Q: The target is a copper-binding protein from Burkholderiales: MKHLITVAGLAIYCLGMNPVQAHGNAKPQHGGIVQKANDLSFELVVQADGATIYMMDHDKPMATKGITGKLTVLQGTKKSEADIKEGGDNTLRVMGVNLGKGDKLVAALSNVNGKSMTVRFTIK
The starting design is a 68-residue minibinder: DPDYSEEVQFFVFAAVSMALSQPSSRRALRRMFRDMAKDYPGDDYDEEGLEDAFRYFLRRLRRARRAQ

In silico complex, binder last:
Amino acid sequence: MKHLITVAGLAIYCLGMNPVQAHGNAKPQHGGIVQKANDLSFELVVQADGATIYMMDHDKPMATKGITGKLTVLQGTKKSEADIKEGGDNTLRVMGVNLGKGDKLVAALSNVNGKSMTVRFTIK
Amino acid sequence: DPDYSEEVQFFVFAAVSMALSQPSSRRALRRMFRDMAKDYPGDDYDEEGLEDAFRYFLRRLRRARRAQ
């Protein structure tokens, strides 16, 4: 009984972005990549040595105080990680990574309305 | 690990990184893992596959803790 999918086929399928699904449901406000999860909106903006993630709850900024997490990055077969910290106001801040086109990211967050969650990004 | 796709391995890597950053009971780890798996778009897991992935996560977490 197979409950898991083989790497090569699934990776290609997950990277094959349908135009409708790749947009998500919100337009970027900071020139970043917007993804929705758990009725929240996350906009990731790449910076020289990391990223800033802006959180929104139904078109309102959501305070990030107390939220922590890990950003994991896949560049080809290379995996790396960096801490996600509150950045003030509605922002989360990640430092110590160089993000580039084609990178696959998972933001794993703690203490988001009392729950853990993930948000996936692919850098364009 | 040949039994798991690269996407599953990457997800489990993320979950282990999260678990190492804070102490958690086994019940809390299961809740965390299942919450993370629910938000991981594009995955098609039934209950048996999700539980198998959780056992894989625990093995990798144990290995990571020994390496600390």
How does it sit?

A: Binder helix 1 lays F10, F13, A14 and M18 across the target strands bearing T72, V106 and A108, while helix 2 runs along target S116 to R120. Every structure, gain, loss and tie here is computed, not measured.

Q: Binder E7 forms a salt bridge with target R120, which binder P41 also touches. What is the expected outcome of E7D+P41F?

A: Probably much improved binding, making this the baseline. D7 keeps the bridge and F41 has no steady contact, but the pose shifts and binder Y40 gains backbone hydrogen bonds to target T118 and R120. These may explain the gain, though neither substitution is isolated.

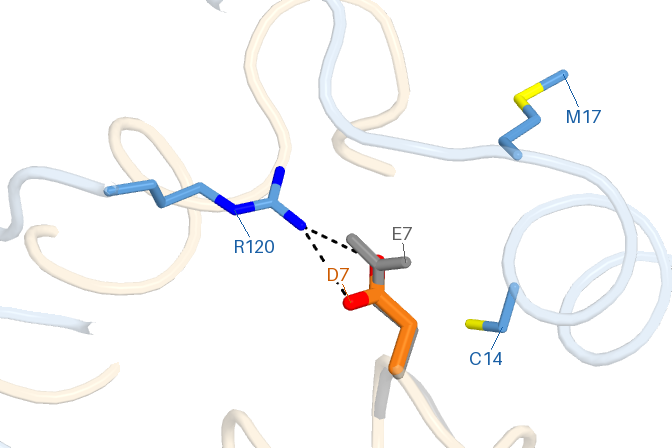
E7D near target R120, with the old side chain gray, the new orange and target residues blue. Here and below, any dashes link polar atoms that lie close in one sampled model; some don't hold up in repeat predictions, and the text doesn't count them.

Q: Binder M18 rests on target G69, A108, L109 and S110; binder Q22 grazes S110. Judge M18F+Q22T: does binding drop?

A: Yes, predicted binding drops sharply. F18 trades target G69 and S110 for S116, T22 makes no steady contact, and binder Y40 loses its bond to target T118. A rigid ring may fit poorly here.

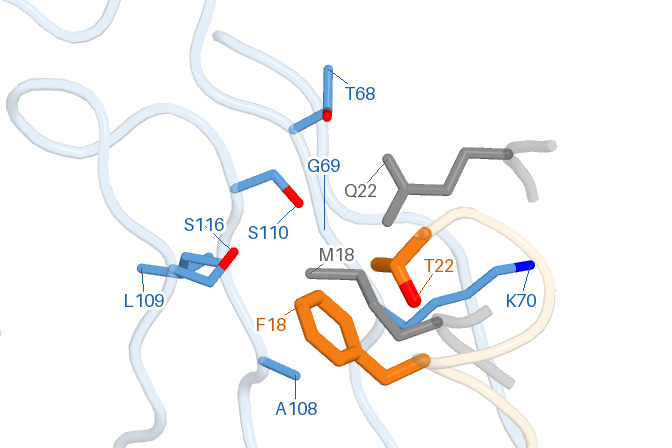
M18F+Q22T near target G69, A108, S110 and S116.

Q: Binder F13 lies against target T72 and K79. Does F13Y+M18L make a better or worse binder?

A: A far better one, by prediction, and the new baseline. Y13 adds a hydrogen bond to target E81, while L18 touches just target G69 and A108. The added hydroxyl, the compact leucine or both could be responsible.

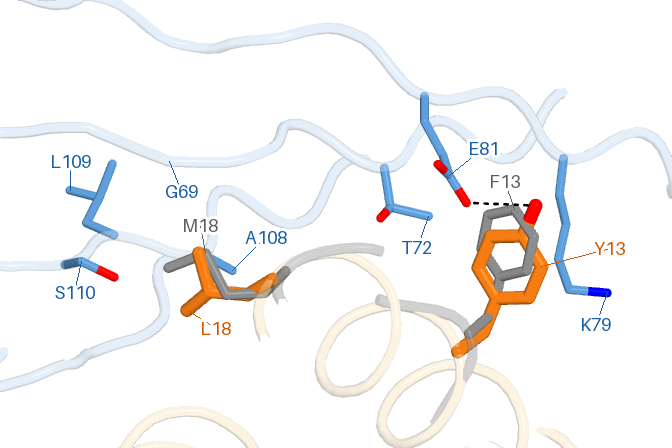
F13Y+M18L near target G69, K79, E81 and A108.

Q: Binder S17 touches target K70 and hydrogen-bonds to E81. Does S17R+L18I enhance binding?

A: No, it greatly reduces predicted binding. R17 forms a salt bridge with target E81, but binder Y13 loses that partner, and I18 leaves target A108 as the pose shifts. Arginine may be displacing the tyrosine.

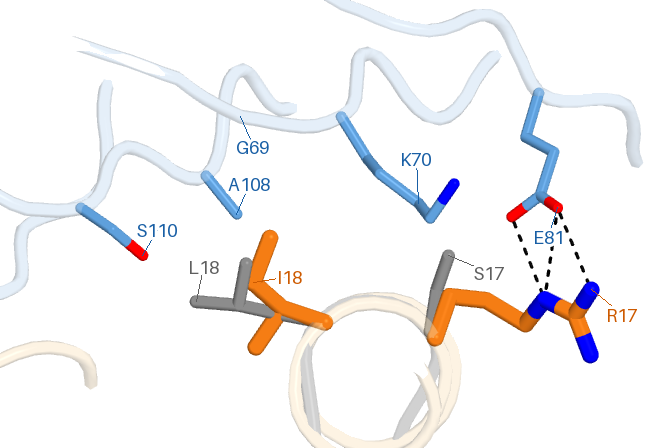
S17R+L18I near target K70, E81 and A108.

Q: Binder A14 touches target V106. What's the outcome of A14I+L18Q?

A: A large predicted reduction. I14 adds target T72, and Q18 exchanges target G69 for a hydrogen bond to S110. Extra bulk at 14 or polarity at 18 may unseat the helix.

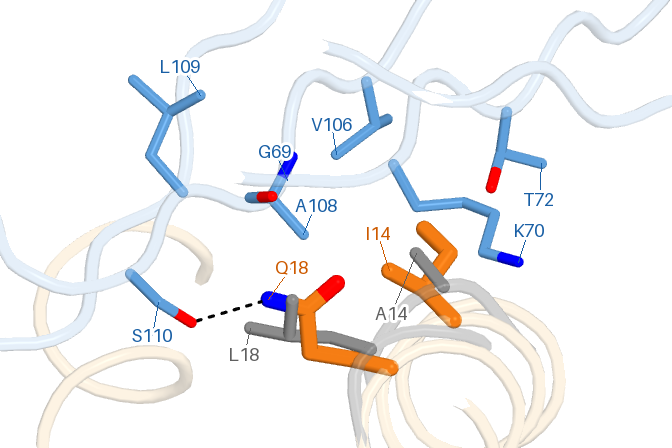
A14I+L18Q near target T72, V106 and S110.

Q: Binder D39 touches target M117 and T118, hydrogen-bonding to N38 and the T118 backbone. What is expected of L18M+D39S?

A: Probably unchanged binding, so the baseline stays. M18 reaches more of the target, and S39 swaps target N38 for another bond to T118. Binder M32 and M36 lose target S116, perhaps offsetting those gains.

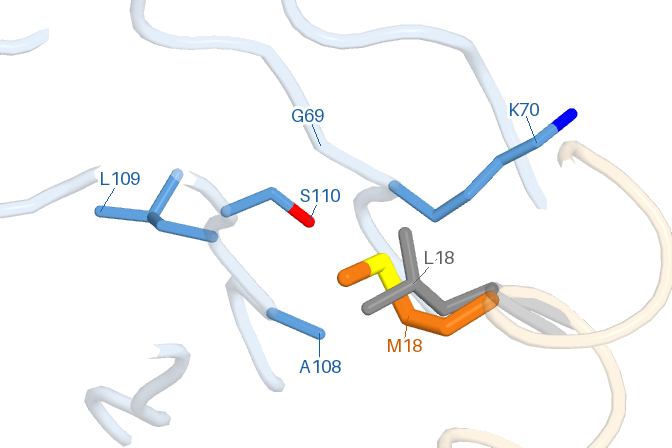
L18M near target G69, A108 and S110.

Q: Binder D35 grazes target K115 and S116; binder M36 lies along target S116 to T118. Judge D35S+M36T: does binding drop?

A: Yes, in the model it drops. S35 bonds to the target S116 backbone and T36 keeps methionine's partners, while binder Y13 loses packing against target E81. The local contacts don't explain the decline.

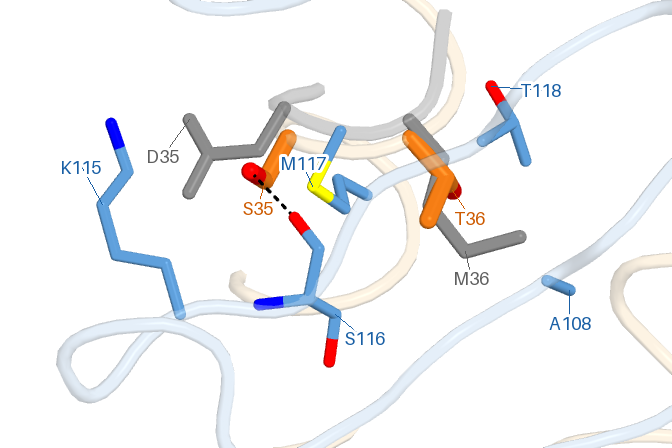
D35S+M36T near target S116, M117 and T118.

Q: Binder F10 nestles among target T72, L74, K79 and V106. Is F10K+A14M a better or worse binder?

A: Far worse, by prediction, with no reliable pose. Burying a charge against that largely nonpolar patch, or crowding position 14, could be the cause.

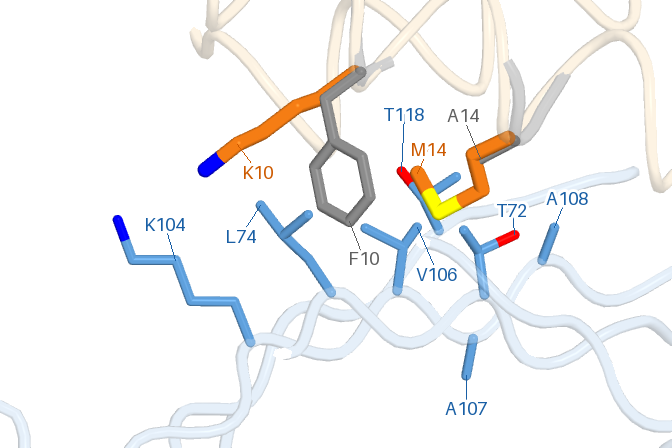
F10K+A14M overlaid on the baseline pose near target T72, L74 and V106.

Q: Does D35E+D39Q, lengthening the binder side chains beside target K115 to T118, enhance binding?

A: No, predicted binding falls steeply. Both new residues hydrogen-bond to that strand, but the bond to target N38 goes and binder Y13 loses target E81. Longer side chains on helix 2 may disturb helix 1.

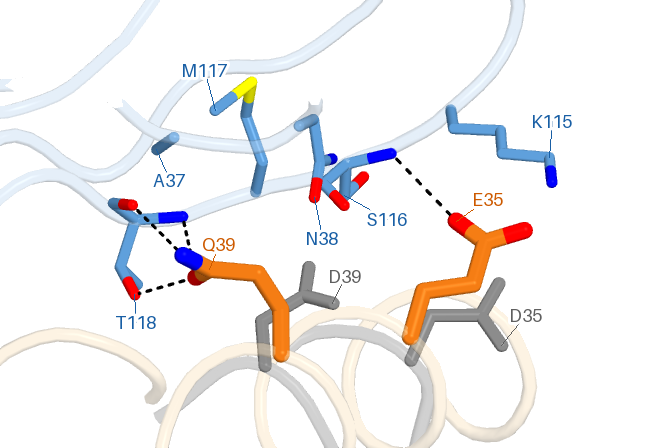
D35E+D39Q near target N38, K115, S116 and T118.

Q: What's the outcome of A14M+D39W, at the positions facing target V106 and T118?

A: A large predicted reduction, and the binder finds no dependable placement. Either bulky residue might prevent a close approach.

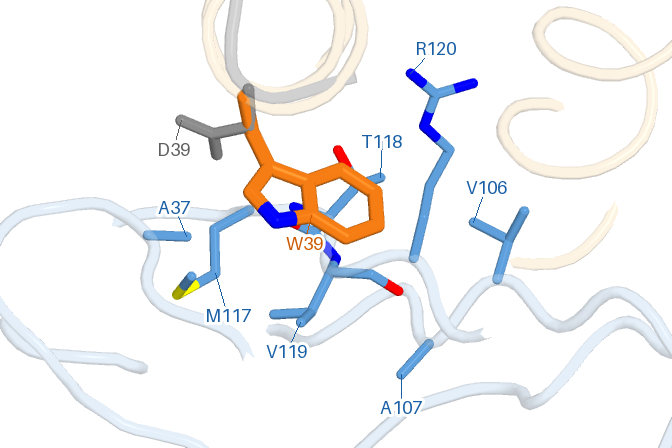
D39W overlaid on the baseline pose near target M117, T118 and R120.

Q: Binder D7 pairs with target R120, and binder A14 still touches target V106. What is expected of D7K+A14D?

A: Probably diminished binding. In a different pose, K7 meets target L74 and T77 while D14 takes over the R120 bridge. Moving the acid may pull the binder into a poorer arrangement.

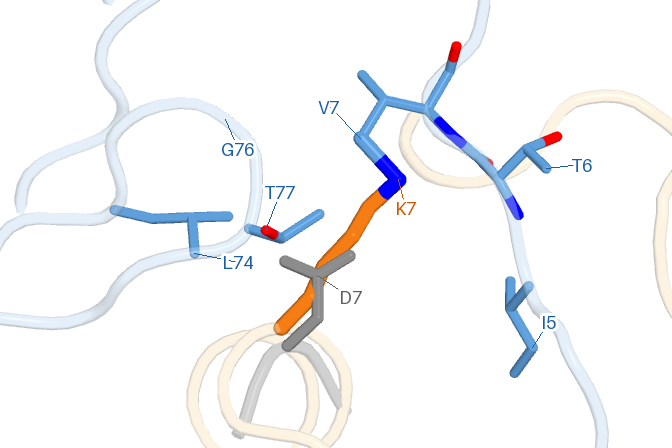
D7K near target L74 and T77.

Q: Judge F10L+D39S, which replaces the ring on target L74 and V106 and the acid beside target T118: does binding drop?

A: No, predicted binding climbs, and this becomes the baseline. L10 keeps target L74, K79 and V106 but loses T72. S39 bonds to the backbone and side chain of target T118, against which binder Y40 now settles. Smaller residues may seat more snugly, though D39S also appeared in a neutral variant and neither substitution is isolated.

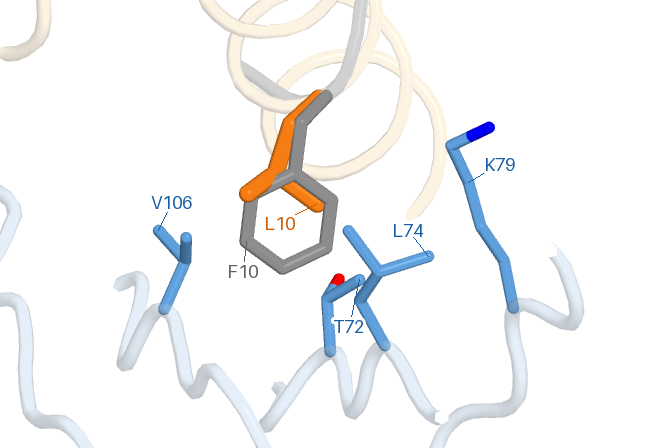
F10L near target T72, L74, K79 and V106.

Q: Binder Y4 touches target K2. Does Y4P+L10D make a better or worse binder?

A: Neither; the prediction stays comparable and the baseline stands. P4 has no steady contact, while D10 keeps target L74 and forms a salt bridge with K79, possibly compensating for lost nonpolar packing.

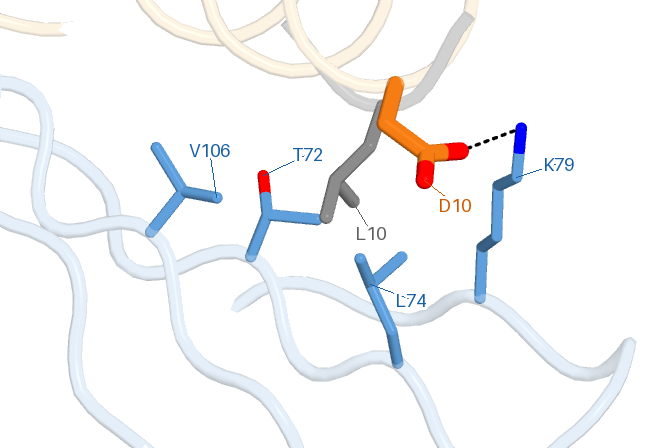
L10D near target L74, K79 and V106.

Q: Binder D46 brushes target T6, and binder E48 has no steady partner. Does D46E+E48K enhance binding?

A: No, predicted binding is essentially unaltered, so neither is kept. Neither new residue holds on to the target, which probably explains the tolerance.

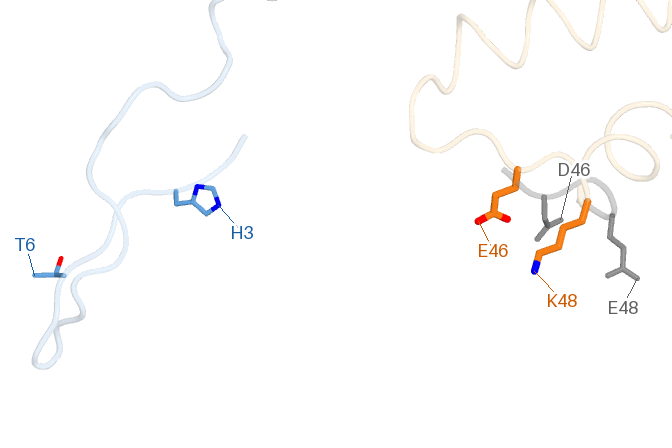
D46E+E48K near target H3 and T6.

Q: Binder D3 touches target K2. What's the outcome of D3A+A14Y?

A: A predicted reduction. A3 loses that contact, and Y14 reaches target T72 as well as V106. Binder D7 loses its salt bridge, and binder L10 leaves target L74 and V106, suggesting that the ring wedges the helix away.

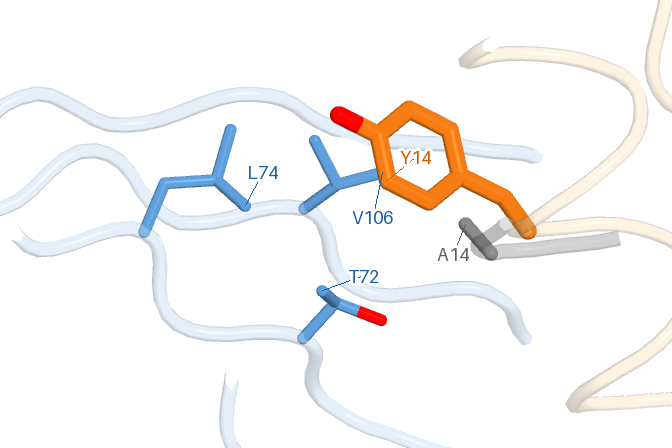
A14Y near target T72, L74 and V106.

Q: Binder F11 only skims target T118. What is expected of F11N+A14H?

A: Probably greatly diminished binding, with no trustworthy pose. Histidine may crowd target V106, or losing F11 may loosen the binder's own fold.

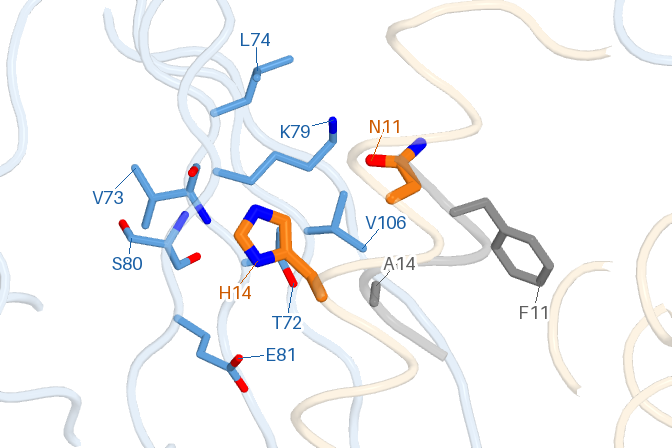
F11N+A14H overlaid on the baseline pose near target T72, L74 and V106.

Q: Binder Y13 now touches target T72 and K79; binder M36 touches target A108 and S116 to T118. Judge Y13I+M36T: does binding drop?

A: Yes, predicted binding drops heavily. I13 loses target T72, T36 loses target A108, and binder L18 leaves target G69. These shorter, branched side chains probably cover the strands less well.

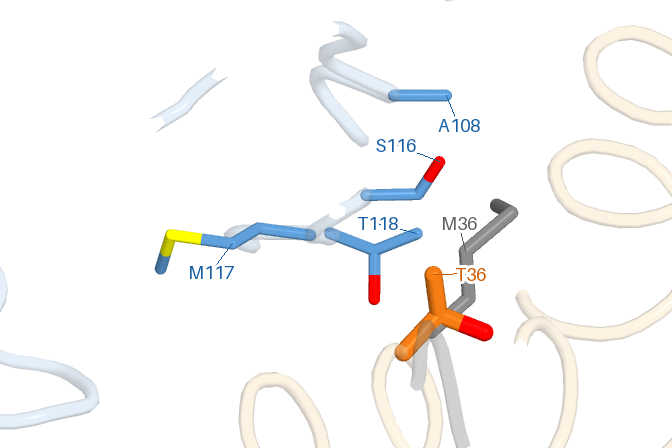
M36T near target A108, S116, M117 and T118.

Q: Which design comes out best overall?

A: The one carrying E7D+F10L+F13Y+M18L+D39S+P41F, predicted to bind far better than the start, with a confidently modelled interface: DPDYSEDVQLFVYAAVSLALSQPSSRRALRRMFRDMAKSYFGDDYDEEGLEDAFRYFLRRLRRARRAQ

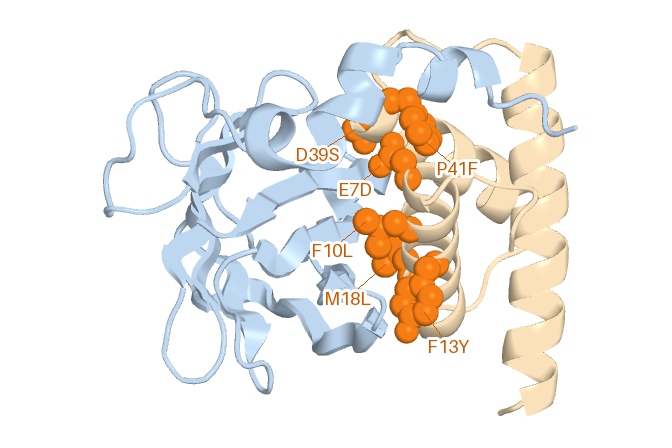
The final complex, with the target pale blue, the binder pale orange and the substituted side chains as orange spheres.

Q: What does this target want from a binder?

A: On binder helix 1, the predictions favor an acid at 7 for target R120, leucine at 10 for target L74 and V106, and tyrosine at 13 over target T72 and K79. An acid at 10 also seems tolerated. They favor alanine at 14, serine at 17 for target E81, and leucine or methionine at 18 against target G69 and A108.

On helix 2, they favor methionine at 36, a small hydrogen-bonding residue at 39, and backbone bonds from Y40 to target T118 and R120. Binder positions 46 and 48 seem to matter little.

They disfavor anything larger than alanine at 14, long side chains at 39, positive charge at 7, 10 or 17, and threonine at 36. Since the substitutions all come in pairs, each preference remains an inference.